Student: The target is a bacterial ligand-binding SRPBCC domain-containing protein: MKINIETAVGQNYLQVKEGFDESLFTKLSPPFPPVKLLRFDGSKKGDEVTLELDFIVFKQKWTSLITEDRTDENEFYFVDQGTELPFFLKEWKHKHRIIKNGSGSIIRDEITFSAKPGFLGILLYPAMYLQFLYRKPIYKKYFKTKS

The starting minibinder is: SYREMLKIGIELTKQEIRDKRREVRDAREYGVPGGPARIRELEKEHRENIMLLHMLRQMLAAV

This is the structural model for those sequences.
Amino acid sequence: MKINIETAVGQNYLQVKEGFDESLFTKLSPPFPPVKLLRFDGSKKGDEVTLELDFIVFKQKWTSLITEDRTDENEFYFVDQGTELPFFLKEWKHKHRIIKNGSGSIIRDEITFSAKPGFLGILLYPAMYLQFLYRKPIYKKYFKTKS
Amino acid sequence: SYREMLKIGIELTKQEIRDKRREVRDAREYGVPGGPARIRELEKEHRENIMLLHMLRQMLAAV
């Protein structure tokens, strides 16, 4: 299953790249389940990020490995790939793109995932899509043009 | 409707929990091909089904 969502922000792509930090990732956490950041190395190839998801009656871990990162004249991107996933996910890949757009930027979230058991994917898709839609106002506020 | 699909998922998960509980019990009592390693796999599947039921109920409550 695939999700692609774009958000236009005021800061240029290099400023946005610098702002993709632990503080932002904490603010991007969903309202449910609550997420605790256990490990945050960064967004460079070889870096790892580990989250603890609290479903109240049980907890799950989510570890991502950063498999690619690149900065060029037009964009910054990094790719995270799930290496330890919660029980309900079989596959997770998330490409984070920050694309030059005039004096501002476009943040593009490109997600590929699959669920276990198979029928669960149809049920998860609206929840996952809303989670990434939820990021849009956070990105716009966090990366407003400084005056 | 999405609500109805969640309710169906919950009922399917409840049935799987009942079936897996029986399967684990029988494997422990009478044995199973693959021995202790297979029993641990069945137990893990049973715990995951219970977690899934809780998660689906939480999702339904949020709709």
């Amino acid at each position: 299953m695939k999700i692609n969502i774009e958000t236009a922000v005021g800061q240029n792509y290099l400023q946005v790249k610098e702002g993709f930090d632990e503080s932002l990732f904490t603010k991007l956490s969903p309202p449910f389940p609550p997420v605790k950041l256990l490990r945050f190395d960064g967004s460079k190839k070889g870096d790892e990020v580990t989250l603890e998801l609290d479903f109240i009656v049980f907890k799950q871990k989510w570890t991502s490995l950063i498999t690619e990162d690149r900065t060029d004249e037009n964009e910054f991107y990094f790719v995270d790939q799930g290496t330890e996933l919660p029980f309900f996910l079989k596959e997770w890949k998330h490409k984070h793109r920050i694309i030059k757009n005039g004096s501002g930027s476009i943040i593009r979230d490109e997600i590929t995932f699959s669920a276990k058991p198979g029928f669960l994917g149809i049920l998860l898709y609206p929840a996952m899509y809303l989670q990434f839609l939820y990021r849009k106002p956070i990105y716009k506020k966090y990366f407003k043009t400084k005056s | 409707s999405y609500r109805e699909m969640l309710k169906i998922g919950i009922e399917l998960t409840k049935q799987e929990i009942r079936d897996k509980r029986r399967e684990v019990r029988d494997a422990r009592e009478y044995g199973v091909p693959g021995g202790p390693a297979r029993i641990r796999e069945l137990e893990k599947e049973h715990r995951e089904n219970i977690m899934l039921l809780h998660m689906l109920r939480q999702m339904l409550a949020a709709v």

All structures and outcomes here come from computation, and none from laboratory measurement.

What does E48M do to the binder?

Tutor: It is predicted to be strongly deleterious. Glu48, on the binder's second helix, rests against the target's Phe87, but with methionine there the model finds no reliable bound arrangement. Methionine would ordinarily suit an aromatic neighbour, so that contact doesn't explain the loss. The starting sequence remains the working design.

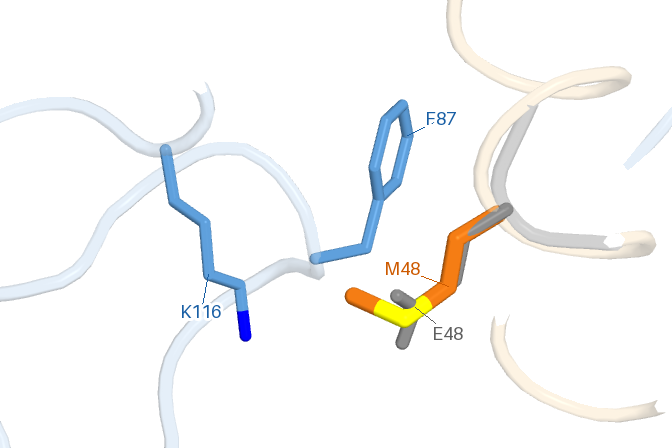
E48M is overlaid on the earlier pose near target Phe87 and Lys116, with the old side chain gray, the new one orange and target residues blue. Here and below, any dashes link polar atoms that lie close in one sampled model; the description keeps to bonds found in a majority of the models.

Student: What about L52E, one turn along that helix?

Tutor: This candidate scores far below the working design and is dropped. The binder's Leu52 nestles among the target's Phe87, Pro117 and Leu120, whereas the glutamate version cannot be placed on the target with confidence. Burying a charge among those nonpolar side chains probably costs too much.

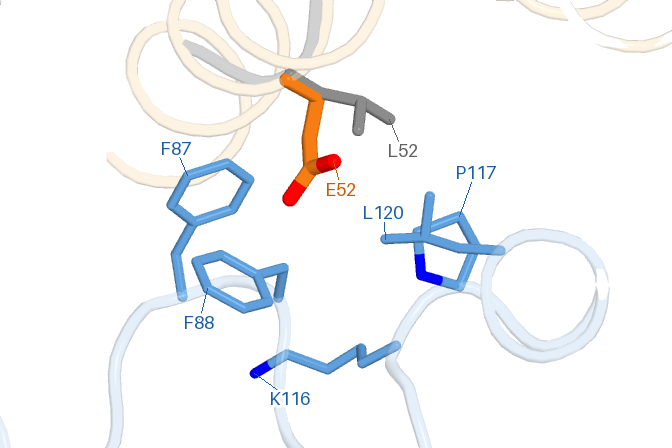
L52E is overlaid on the earlier pose among target Phe87, Phe88, Lys116, Pro117 and Leu120.

Student: How does A62M fare?

Tutor: It is predicted to be beneficial. Ala62, near the end of the binder's second helix, has no consistent partner, while methionine reaches Phe32 in a target loop. The longer, flexible side chain seems to extend the hydrophobic interface. A62M joins the working design.

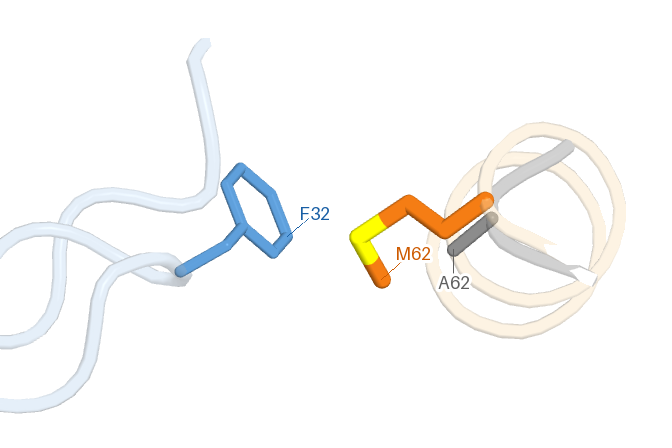
A62M is shown beside target Phe32.

Student: And K14I, on the first helix?

Tutor: The prediction is neutral. Neither lysine nor isoleucine keeps in touch with the target, which may be why removing the charge matters so little. The binder retains Lys14.

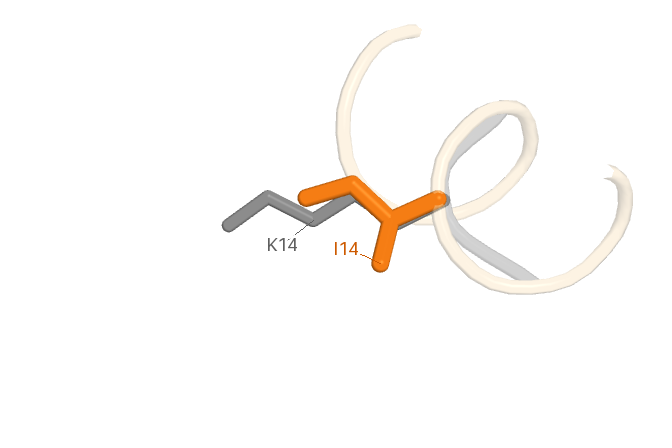
K14I is shown with no target residue close enough to draw.

Student: What happens with H46L?

Tutor: It scores level with the working design, so His46 stays. Although this position lies on the binder's second helix, neither side chain makes lasting contact with the target, and leucine apparently has nothing there to cover.

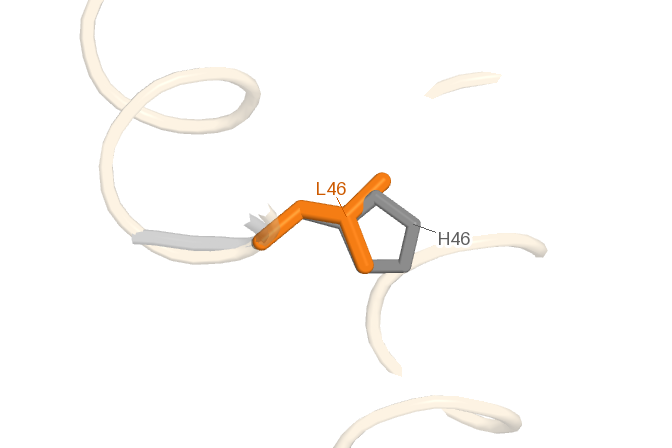
H46L appears without any target residue in drawing range.

Student: What is the effect of M51N?

Tutor: The candidate is expected to be a weaker binder. Met51, on the binder's second helix, lies against the target's Phe58 and Phe87. Asparagine still touches both, and the binder's Met59 gains a contact with target Leu124, but a short polar amide is probably a poorer match for two aromatic rings. Met51 is kept.

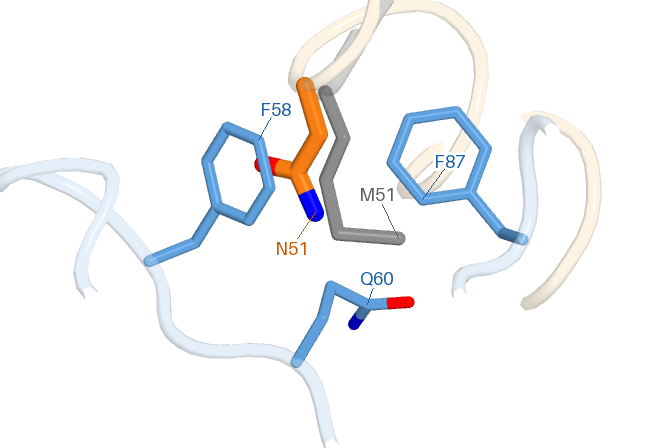
M51N is shown with target Phe58, Gln60 and Phe87.

Student: How about E16R, which reverses a charge?

Tutor: By the model, this candidate is much more likely to bind. Glu16, on the binder's first helix, has no stable target contact, whereas arginine lies against the target's Pro117 and Phe119. The binder's Leu12 now meets that phenylalanine too. Arginine's long chain and flat, positive tip suit proline and aromatic rings, so it plausibly gives this helix another foothold. The working design now carries E16R/A62M.

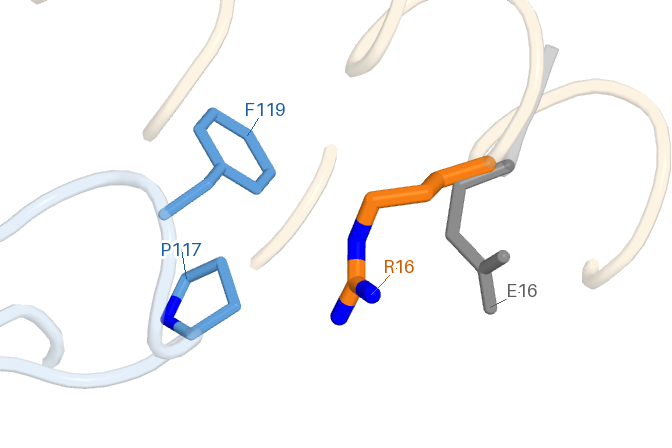
E16R is shown beside target Pro117 and Phe119.

Student: What does L6Y do?

Tutor: It scores below the working design. Leu6, on the binder's first helix, touches the target's Leu123. Tyrosine keeps that contact and adds a hydrogen bond to the same residue's backbone, but the binder's Tyr2 loses its packing there. The bulkier ring may disturb its neighbour, costing more than the new bond returns. Leu6 stays.

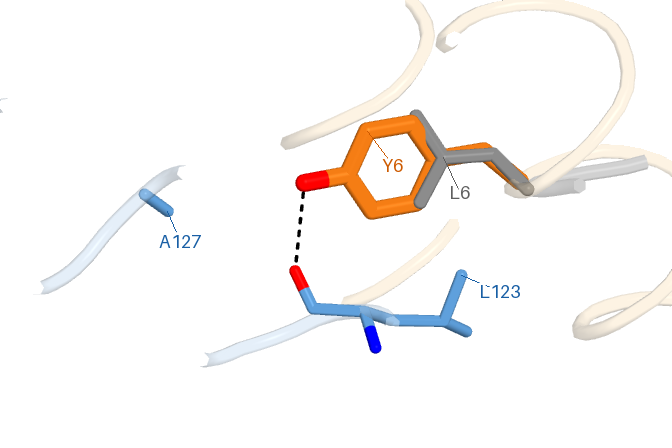
L6Y is shown with target Leu123 and Ala127.

Student: And V24I?

Tutor: That substitution is predicted to be neutral and is not adopted. This position on the binder's first helix has no persistent target contact before or after, so the extra carbon appears to add nothing to the interface.

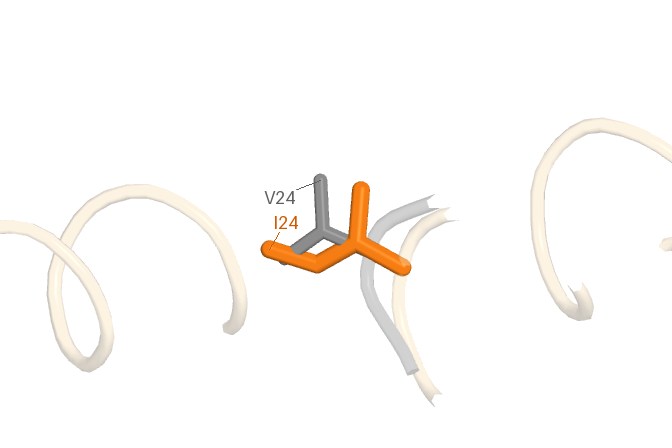
V24I is shown with no target residue near enough to include.

Student: How does M55L compare?

Tutor: It scores about the same. Met55, on the binder's second helix, touches the target's Phe55, Phe87, Phe88 and Leu120. Leucine keeps target Phe55 and Phe88, while the binder's Met59 picks up target Leu124, perhaps offsetting what is lost. The working design keeps Met55.

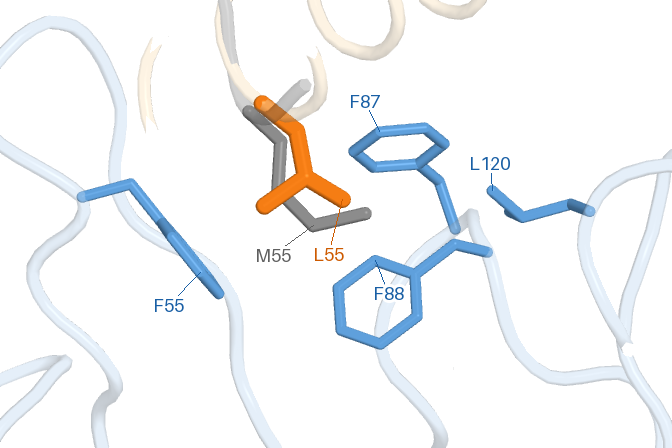
M55L is shown among target Phe55, Phe87, Phe88 and Leu120.

Student: What comes of L12F?

Tutor: The model finds it about as likely to bind as the working design. Both leucine and phenylalanine reach from the binder's first helix to the target's Phe119. Pairing two aromatic rings seems to offer no advantage here, and Leu12 remains.

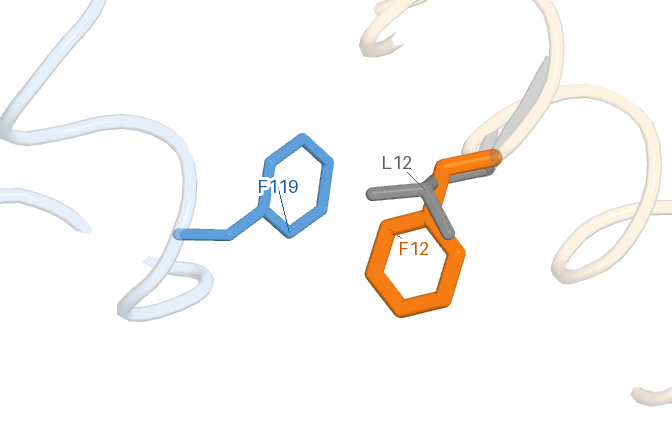
L12F is shown next to target Phe119.

Student: What about M51R?

Tutor: It is predicted to be deleterious and is set aside. Arginine preserves the contacts with target Phe58 and Phe87, but the binder's Met55 loses touch with the latter. Since both short asparagine and long arginine score below methionine, the position probably needs nonpolar character more than reach alone.

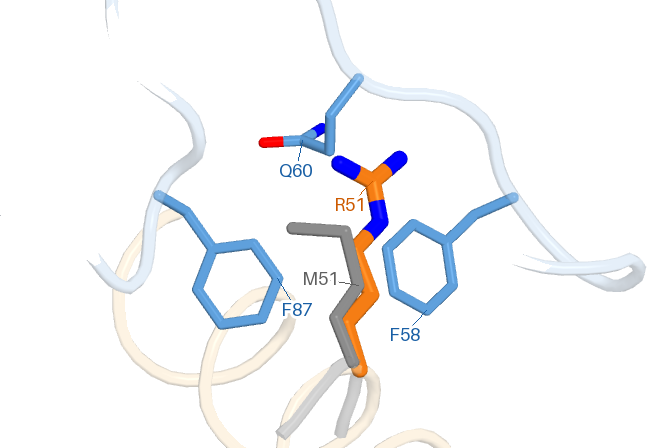
M51R is shown with target Phe58, Gln60 and Phe87.

Student: And M62L?

Tutor: Binding is expected to be essentially unchanged. Leucine meets the target's Phe32 just as methionine does, which suggests that either hydrophobic side chain spans a gap that alanine cannot. The binder keeps Met62.

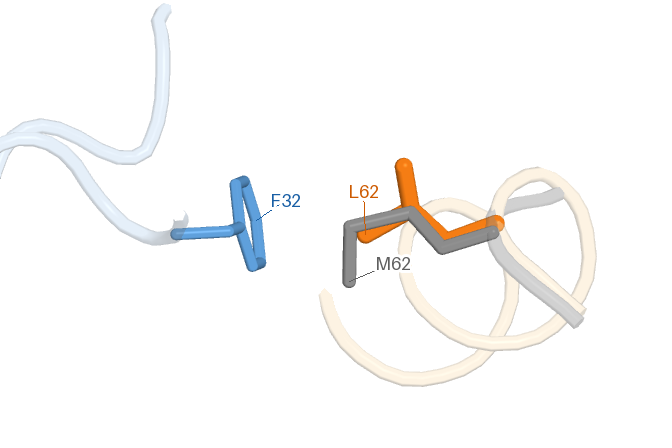
M62L is shown beside target Phe32.

Student: What does M5T do on the first helix?

Tutor: It scores on a par with the working design. The binder's Met5 touches target Ile122 and Leu123, while the shorter threonine reaches only Leu123. The missing contact therefore seems dispensable, but with nothing gained, Met5 stays.

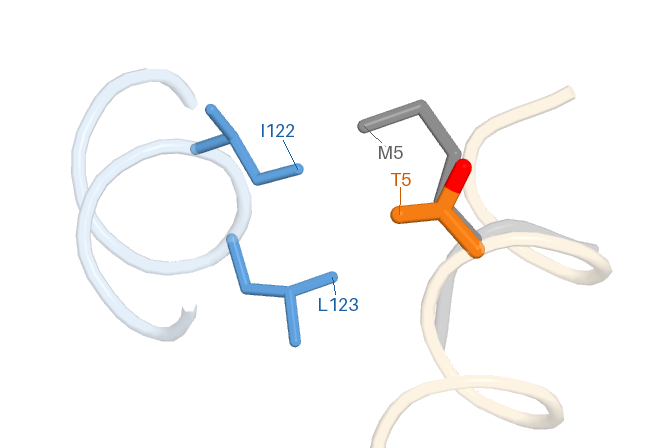
M5T is shown with target Ile122 and Leu123.

Student: How does M55D fare?

Tutor: This candidate is far less likely to bind, by the model, and is rejected. The binder's Met55 sits among target Phe55, Phe87, Phe88 and Leu120, and with aspartate no dependable complex emerges. Leucine is tolerated here, so the likely problem is a short, charged group giving up water for oily surroundings.

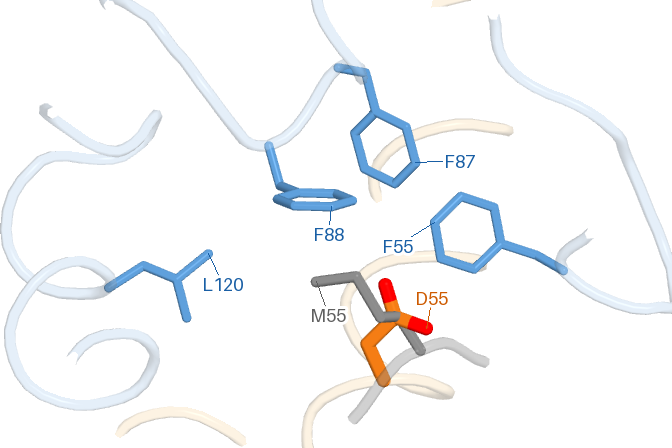
M55D is overlaid on the earlier pose among target Phe55, Phe87, Phe88 and Leu120.

Student: What happens with L56I?

Tutor: It is predicted to be neutral. Leu56, on the binder's second helix, only grazes target Leu120 and Leu123. Isoleucine settles more firmly against Leu120, but the binder's Met55 loses target Phe87, and the two changes may cancel. Leu56 is retained.

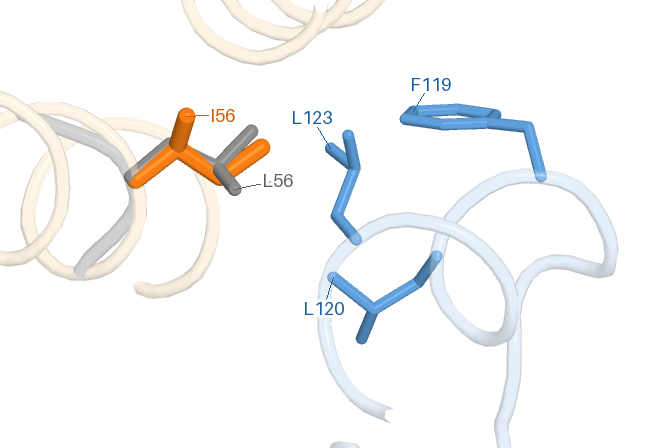
L56I is shown near target Phe119, Leu120 and Leu123.

Student: Which design comes out best overall?

Tutor: The E16R/A62M design, which scores far above the start and has a confidently predicted interface. Its sequence is: SYREMLKIGIELTKQRIRDKRREVRDAREYGVPGGPARIRELEKEHRENIMLLHMLRQMLAMV

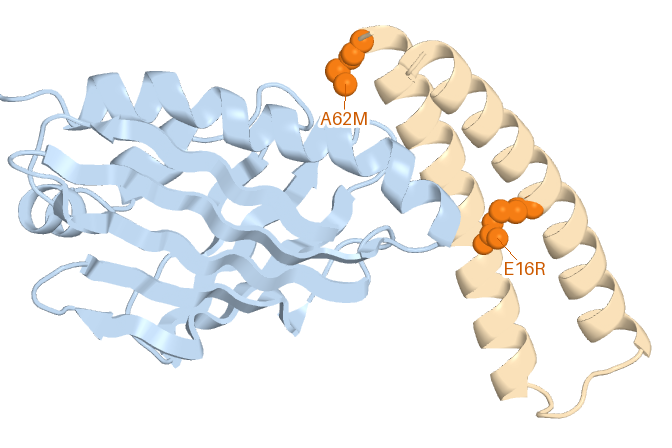
The whole complex shows the target in pale blue and the binder in pale orange, with the E16R/A62M side chains as orange spheres.

Student: So what does this target want from a binder?

Tutor: The predictions favor a hydrophobic face on the binder's second helix, laid against the target's phenylalanine-rich loops. Binder Met51, Leu52 and Met55 form its centre, together covering target Phe55, Phe58, Phe87, Phe88, Pro117 and Leu120. Methionine or leucine serves at binder position 55, and also at 62, where either reaches target Phe32. Binder position 48 favors glutamate over methionine, for unclear reasons. The binder's His54 meets target Val57, and its Gln58 hydrogen-bonds to the backbone of target Phe55, though no substitution tests either.

On the binder's first helix, the predictions favor Arg16 against target Pro117 and Phe119, with leucine or phenylalanine at position 12. Binder Tyr2, Met5 and Leu6 gather around target Leu123, with threonine acceptable at position 5.

The model disfavors acidic side chains at binder positions 52 and 55, polar or charged ones at 51, and tyrosine at 6. Extra hydrophobicity at 14, 24 or 46, away from the target, brings no predicted benefit. The gains come where a longer side chain reaches an aromatic ring on the target while the existing contacts stay intact.